# Reshaping a nanobody against a response regulatory domain

The target is a response regulatory domain-containing protein from Candidatus Falkowbacteria.

Target sequence: MGTQTKATILIVDDEQVIRDLLRRCLEGNDYEVLLAQNGSEGVRIFLENQGKINLIILDMLMPGGMGGEQVLGQIREVDAQVKVLICSGFFSPDHMEILRQLGIAGIIKKPCLPREFMQEVEKALQP

Starting nanobody, numbered sequentially along the chain: QVQLQESGGGLVQAGGSLRLSCAASGRTSSVFVMGWFRQAPGKEREFVAAVLRYSGIAYYADSVKGRFTISRDNAKNTVFLQMNSLKPEDTAVYYCAGARSSRELKSSEGYDYWGKGTQVTVSS

Predicted structure:
């Protein structure tokens, strides 16, 4: 791309409407966006782009495959540093403890307004 | 905050088999690697095998490839070492180890948590 972007963000979410909405918000604010429609694709894309991805927005509930905890775990096996924002409509105390152990930059509770979403993204990307 | 406890060691004749177990307890979600090392008398501790918690990828020392299999029961936070076709040179104290980083998984210096060890003796 000939235009400089603020950062590269990977979205891992199995709902096309959500992926498209978040992509538009991020690209409208000068971020480069990579998309994954499931957990396995998310891990593959991350591994192929190690060092390039600055933030991962990760849906916790992706039925029929690799869930968000497993995705986060596999990412943390190879990268302790990349920022991860967890996106979900529901959190159990057990899930929160596991997420804390693996290390996350924050949580986005669904549903959220685009402005609230962008605020969390900008916060997570602060040094 | 992680404790490791080995079991399954013992005396076996050459060509025989043993299965070692290592139970992990405590804050184990960020223990990304579980592995086995061994130390024979007068020798340095050496890498045997390791497995990643989430991806399940396994690694083996060349001297044990094809004879030993590492596996993991994630529900019970337990790792196993199935040792087949045992040789007298496999005689050693076997240590379970855990690491929060996979960067140095074949080196003892890369591991944060250690069990007390279990003796394996292979007679000729």
């Amino acid at each position: 791309m000939g235009t400089q972007t603020k950062a590269t963000i990977l979205i891992v979410d199995d709902e096309q409407v959500i992926r498209d909405l978040l992509r538009r918000c991020l690209e409208g604010n000068d971020y480069e966006v990579l998309l994954a429609q499931n957990g396995s694709e998310g891990v593959r894309i991350f591994l192929e782009n190690q060092g390039k991805i600055n933030l991962i927005i990760l849906d916790m509930l992706m039925p029929g495959g690799m869930g968000g905890e497993q995705v986060l775990g596999q990412i943390r096996e190879v990268d302790a540093q990349v920022k991860v924002l967890i996106c979900s409509g529901f959190f159990s105390p057990d899930h929160m403890e596991i997420l804390r152990q693996l290390g996350i930059a924050g949580i986005i509770k669904k549903p959220c307004l685009p402005r609230e979403f962008m605020q969390e993204v900008e916060k997570a990307l602060q040094p | 905050q992680v404790q490791l406890q080995e079991s399954g060691g013992g005396l076996v004749q050459a060509g025989g088999s043993l299965r070692l177990s290592c139970a992990a307890s405590g804050r184990t979600s960020s223990v990304f690697v579980m592995g086995w090392f061994r130390q024979a008398p007068g020798k340095e501790r050496e890498f045997v095998a390791a497995v990643l918690r989430y991806s399940g990828i396994a690694y083996y020392a060349d001297s044990v490839k094809g004879r030993f299999t590492i596996s993991r029961d994630n529900a019970k936070n337990t790792v196993f070492l199935q040792m087949n076709s045992l040789k007298p040179e496999d005689t050693a104290v076997y240590y379970c180890a855990g690491a929060r980083s996979s960067r140095e998984l074949k080196s003892s210096e890369g591991y944060d948590y250690w069990g007390k060890g279990t003796q394996v003796t292979v007679s000729s």

All structures and binding effects here are computed predictions, not measurements made in a lab.

## 1. What does S29I+S30R do to CDR1?

In this nanobody loop, Ser29 packs against the target's Gln101 and hydrogen-bonds to it, while Ser30 only grazes it. The calculation strongly disfavors the pair, and no reliable binding pose emerges. Isoleucine lacks serine's hydroxyl and arginine needs far more room, so either could be responsible.

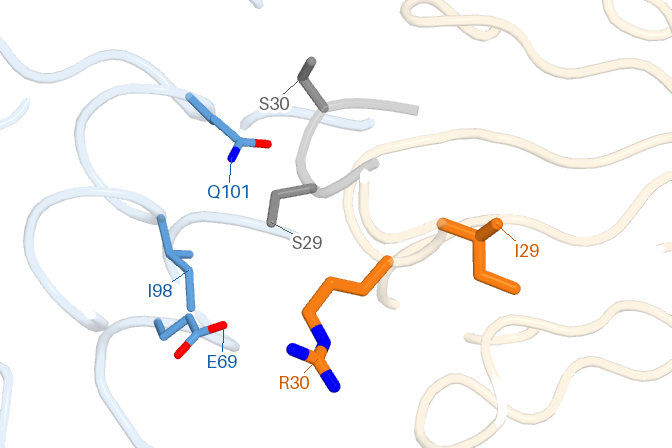
S29I+S30R overlaid on the earlier pose near target Ile98 and Gln101, with old side chains gray, new ones orange and target residues blue. These views use one predicted model apiece and draw its polar contacts as dashes; the text follows the consensus of the predictions, so the two can differ.

## 2. How does R27Q+S29Y compare?

The binder's Arg27 forms a salt bridge with target Glu97 and, like Ser29, rests against Gln101. This design is strongly favored by the calculation and becomes the working design. Gln27 gives up the salt bridge but stays against Gln101. Tyr29 keeps the backbone hydrogen bond to Gln101 and reaches the target's Ile98. Covering that hydrophobic side chain with a ring may explain the gain, though neither swap is tested alone.

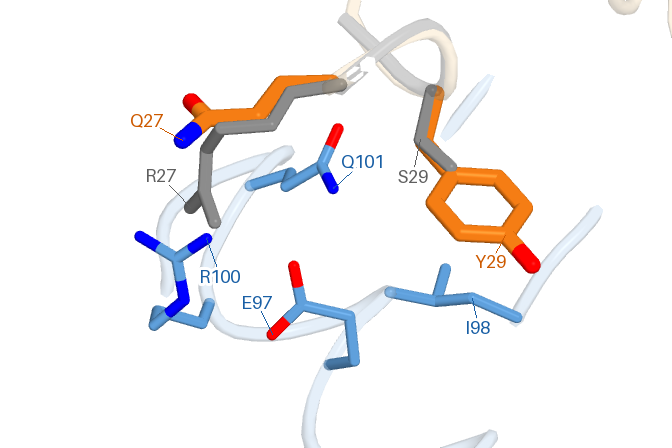
R27Q+S29Y beside target Glu97, Ile98 and Gln101.

## 3. What happens in CDR2 with Y54D+S55G?

Tyr54 lies across the target's Gln70, Gly73, Gln74, Glu77 and Leu102, and Ser55 touches Gln74 and hydrogen-bonds to Glu77. The change is heavily disfavored, leaving no dependable pose. It removes a broad ring and a hydroxyl and brings a negative charge toward Glu77, all plausible costs.

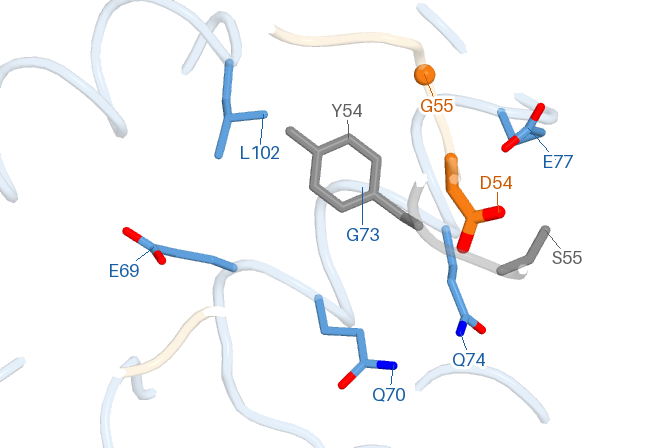
Y54D+S55G near target Gln70, Gly73, Gln74 and Glu77.

## 4. What about T28K+Y29W?

Thr28 and Tyr29 both make backbone hydrogen bonds to target Gln101, and Tyr29 also covers Ile98. The calculation comes down firmly against this pair. Lys28 and Trp29 preserve those interactions, so the contacts do not explain the drop.

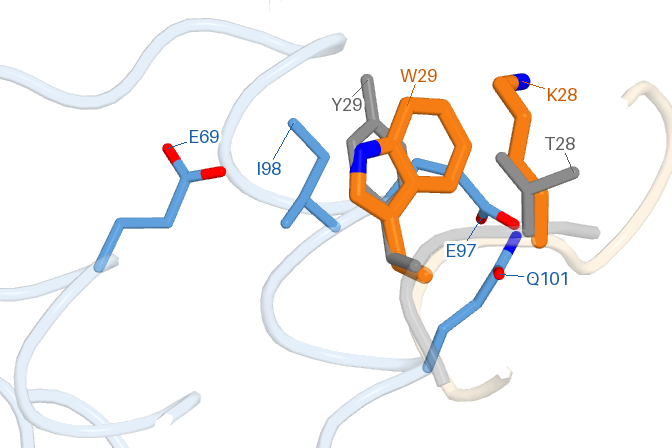
T28K+Y29W near target Ile98 and Gln101.

## 5. Where does S30V+L52M lead?

Ser30 brushes the target's Gln101 and Leu102, while Leu52 leans on Glu77. The result is strongly disfavored. Met52 still meets Glu77 and Val30 packs against both its neighbors, but Tyr29 loses its backbone bond to Gln101. The branched valine may be nudging CDR1 out of place.

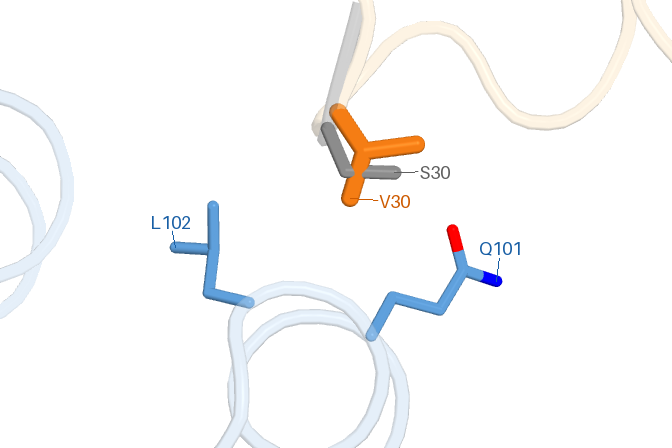
S30V beside target Gln101 and Leu102.

## 6. How does S55R+S102Y fare?

Both serines hydrogen-bond to target Glu77, with CDR3's Ser102 engaging its backbone. The calculation disfavors the swaps by a wide margin. Arg55 bonds to Gln74 and reaches Val78, and Tyr102 bonds to Glu77, but the nanobody shifts. Gln27 and Tyr29 lose hold of Gln101, and the binder's Arg100 approaches the target's own Arg100. The larger side chains seem to gain local contacts at the expense of the overall fit.

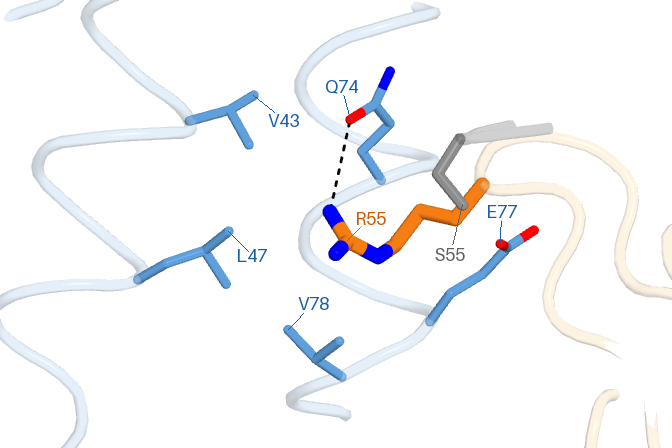
S55R near target Gln74, Glu77 and Val78.

## 7. What comes of Y29N+S55G?

Tyr29 sits on the target's Ile98 and Gln101, and Ser55 on Gln74 and Glu77. This combination is sharply disfavored, and the model cannot place it with confidence. Asparagine offers little hydrophobic surface and glycine has no hydroxyl, so both loops probably lose grip.

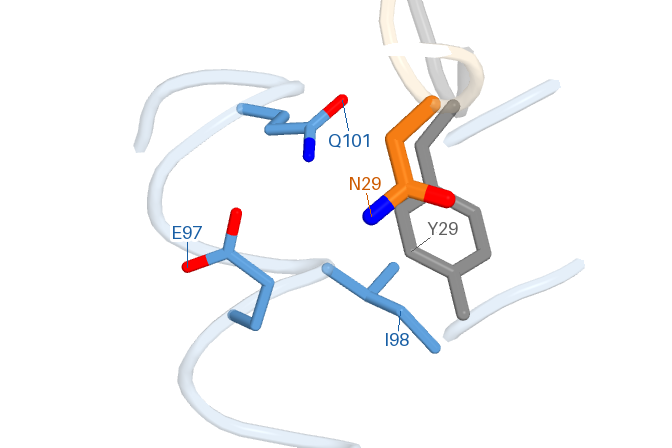
Y29N overlaid on the earlier pose near target Ile98 and Gln101.

## 8. What is the effect of Q27R+Y54F?

Gln27 touches target Gln101, and Tyr54 spans the patch from Gln70 to Leu102. The calculation strongly disfavors the design. Arg27 restores the Glu97 salt bridge and Phe54 keeps tyrosine's contacts, although Ser55 slips off Gln74. The missing hydroxyl may matter, but the contacts give no clear cause.

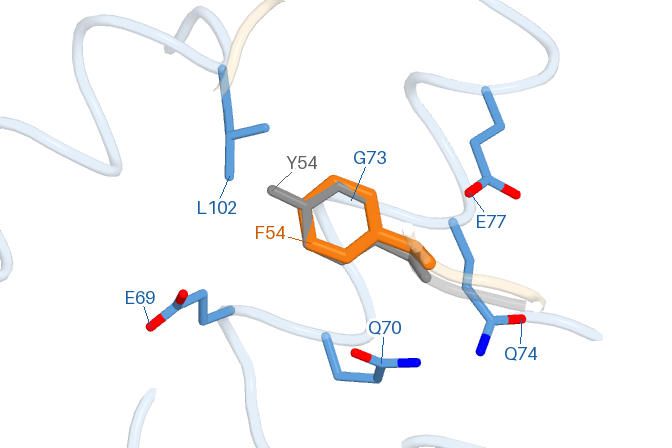
Y54F among target Glu69, Gln70, Gly73 and Glu77.

## 9. What does Y29I+Y54R change?

Tyr29 covers the target's Ile98, while Tyr54 lies over Gly73 and its neighbors. Replacing both is heavily disfavored, with no trustworthy pose. Arginine might seem a match for nearby Glu77, but neither new residue offers the flat face that probably suits these helix surfaces.

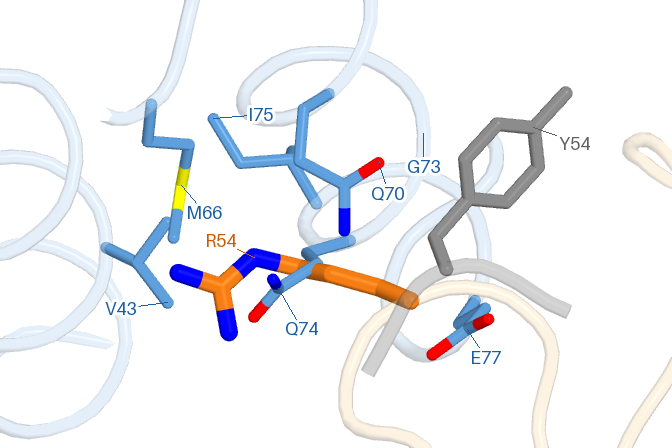
Y54R overlaid on the earlier pose near target Gln70, Gly73, Gln74 and Glu77.

## 10. How does the interface take F32L+S108G?

Phe32 in CDR1 packs against target Arg76, Glu77 and Leu102, while Ser108 in CDR3 has no lasting contact. The calculation favors this pair, and the working design adopts both. Leu32 keeps Arg76 and Glu77 but releases Leu102, and Ser30 now packs against Gln101 with a backbone hydrogen bond. The smaller leucine may let CDR1 settle closer, though Gly108 could help without touching the target.

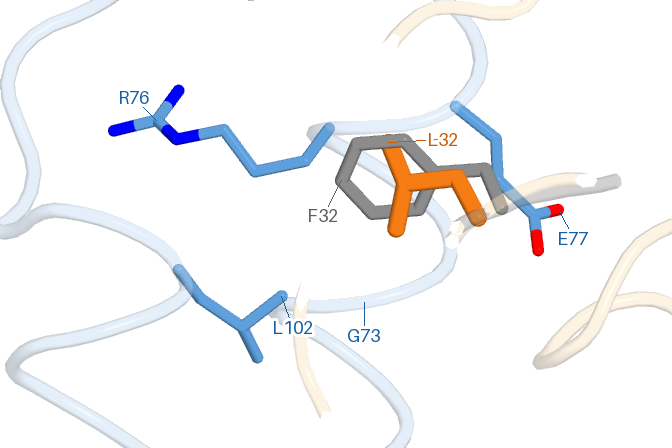
F32L near target Arg76, Glu77 and Leu102.

## 11. What follows from S30G+E104G?

Ser30 rests on target Gln101 and bonds to it through the backbone, whereas Glu104 makes no steady contact. These swaps are favored by the calculation and carried forward. Gly30 keeps the bond without a side chain, and Gly104 stays clear of the target. Glycine may ease the loop's shape, or removing an acid may help near the target's glutamates, but the contacts cannot settle it.

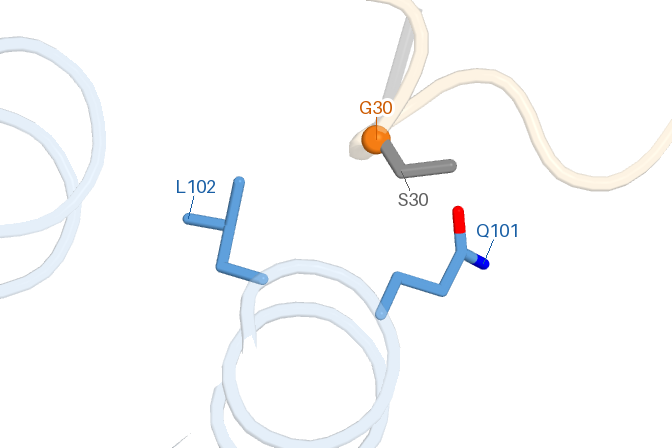
S30G beside target Gln101 and Leu102.

## 12. What about the charges in Y29R+S55E?

Tyr29 now touches target Glu97 as well as Ile98 and Gln101, and Ser55 still bonds to Glu77. The design is strongly disfavored and finds no convincing pose. Arg29 could in principle pair with Glu97, but it sacrifices the ring, and Glu55 would likely repel Glu77.

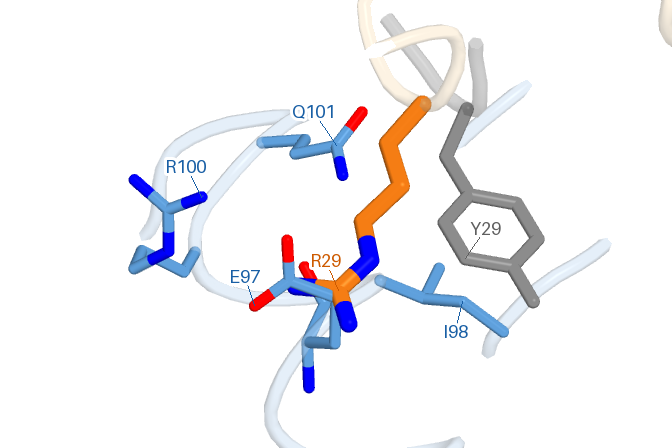
Y29R overlaid on the earlier pose near target Glu97, Ile98 and Arg100.

## 13. How does V33T+S55V play out?

Val33 has no stable target contact, while Ser55 engages Gln74 and Glu77. The calculation weighs heavily against the pair. Thr33 stays off the target, and Val55 keeps the backbone bond to Glu77 but cannot make the side-chain one, a likely cost. Tyr54 gains a bond to target Glu69, while Tyr29 leaves Glu97.

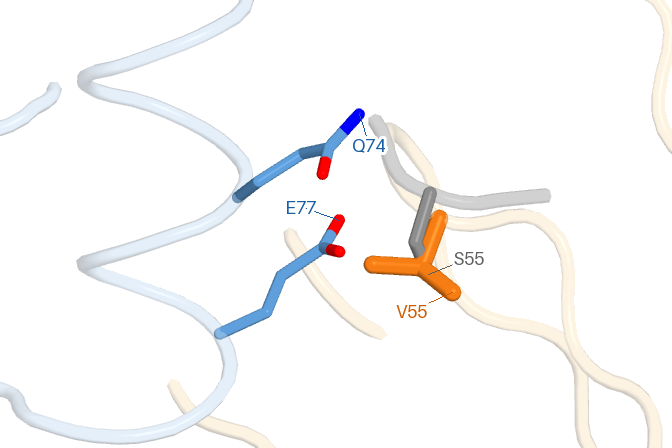
S55V beside target Gln74 and Glu77.

## 14. What does R103S+D112A do in CDR3?

Neither Arg103 nor Asp112 touches the target consistently. The calculation is essentially indifferent, so the working design stays. Ser103 and Ala112 form no steady contacts either, and removing opposite charges preserves the net charge, which may be why little changes.

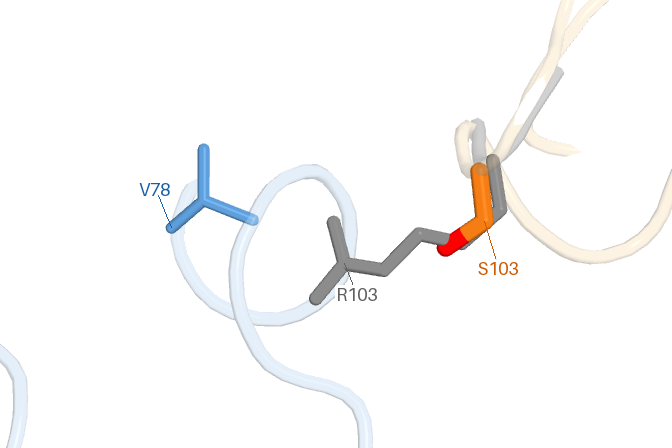
R103S with target Val78.

## 15. Where does T28M+Y54F land?

Thr28 only skims target Gln101, while Tyr54 covers the patch around Gly73. This design is strongly disfavored. Phe54 again retains the ring's contacts, and Met28 has no steady partner. The binder's Arg100 gains a bond to Gln101 and Ser102 packs against Glu77, but Tyr29 and Gly30 lose their backbone bonds to Gln101. That suggests a loosened CDR1, which either swap could cause.

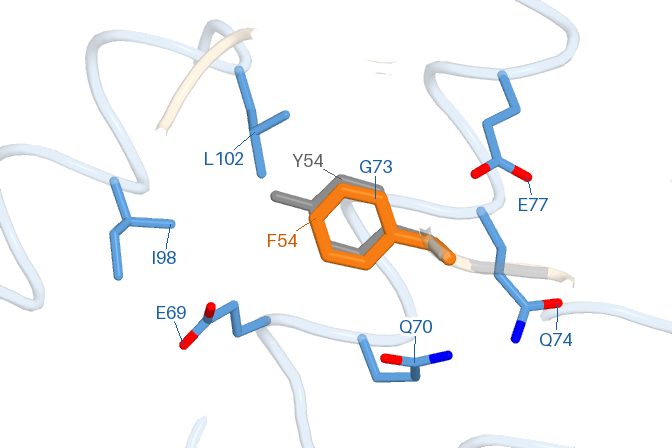
Y54F near target Glu69, Gln70, Gly73 and Leu102.

## 16. What is the result of S55V+R100N?

Ser55 hydrogen-bonds to target Glu77, and the binder's Arg100 has no persistent contact. The calculation sharply disfavors the change and yields no reliable pose. Valine again removes the hydroxyl, and losing arginine may alter CDR3's shape or weaken attraction to the target's acidic residues.

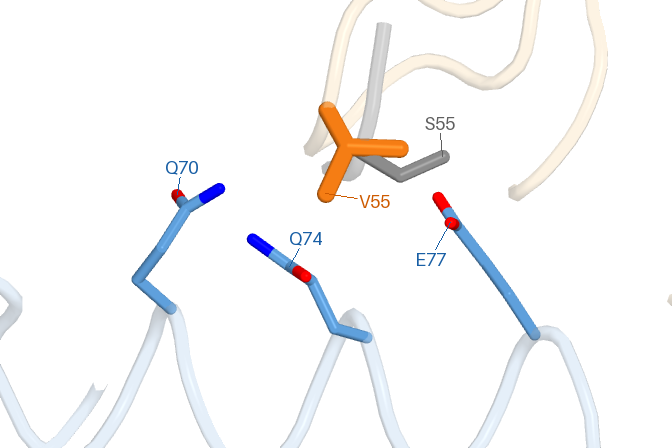
S55V overlaid on the earlier pose near target Gln74 and Glu77.

## 17. What happens with Y29L+L52Y?

Tyr29 spans the target's Glu97, Ile98 and Gln101, and Leu52 sits against Glu77. The exchange is disfavored by a large margin. Leu29 holds Ile98 and Gln101 but misses Glu97, while Tyr52 adds bulk without a new partner. Shorter reach at one site or crowding at the other could be the cause.

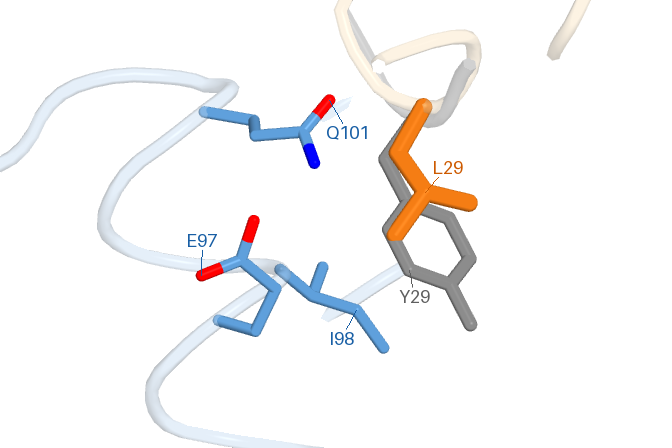
Y29L near target Glu97, Ile98 and Gln101.

## 18. How do Y54F+S55V behave together?

Tyr54 and Ser55 both contact the target's Gln74 and Glu77. The calculation strongly disfavors the pair, and no credible pose remains. Both hydroxyls are gone, which probably leaves CDR2 too greasy for this largely polar patch.

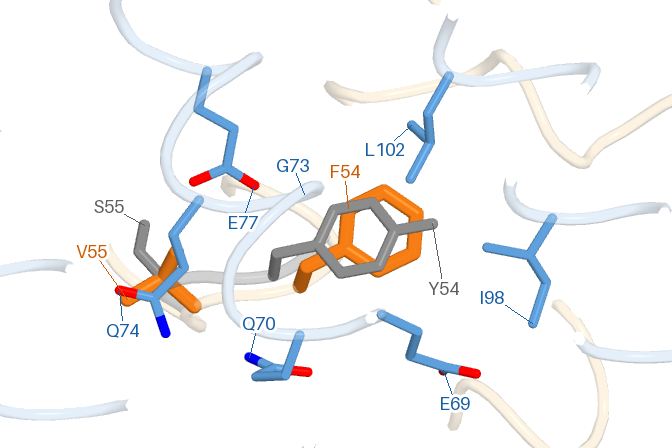
Y54F+S55V overlaid on the earlier pose near target Gln70, Gln74 and Glu77.

## What this target wants

The best design is number 11, carrying R27Q+S29Y+S30G+F32L+E104G+S108G. It is strongly favored over the start, and its interface is predicted with confidence.

Final sequence: QVQLQESGGGLVQAGGSLRLSCAASGQTYGVLVMGWFRQAPGKEREFVAAVLRYSGIAYYADSVKGRFTISRDNAKNTVFLQMNSLKPEDTAVYYCAGARSSRGLKSGEGYDYWGKGTQVTVSS

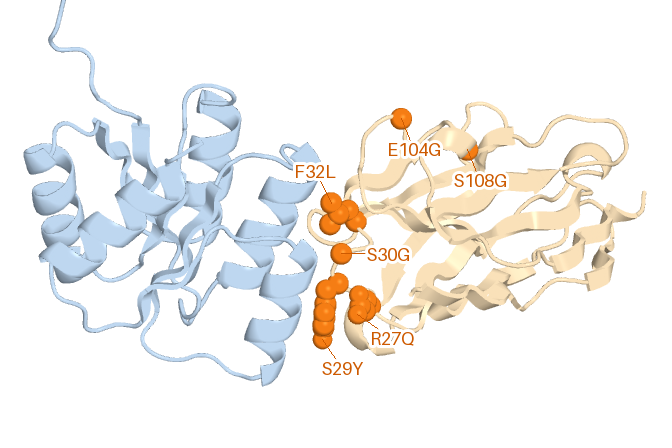
The final complex, with the target pale blue, the nanobody pale orange and the side chains that differ from the start as orange spheres.

The predictions favor a binder that grips two helical patches, though paired swaps make each single-position preference an inference. Around the target's Glu97, Ile98 and Gln101, they favor a tyrosine ring at binder position 29, glutamine at 27 and a tiny residue at 30, with the backbone at 29 and 30 bonding to Gln101. The salt bridge to Glu97 appears dispensable.

Around target Glu77, they favor medium-sized leucines at 32 and 52, tyrosine at 54 lying over Gly73, and a small hydrogen-bonding serine at 55. Arg53's backbone and Ser102 add further bonds to Glu77. Away from the contact surface, CDR3 accepts glycine at 104 and 108.

Every design that replaces Tyr29, Tyr54 or Ser55 is strongly disfavored, even when the substitute is another aromatic. The predictions also argue against acids near Glu77, and against added bulk that disturbs CDR1's hold on Gln101.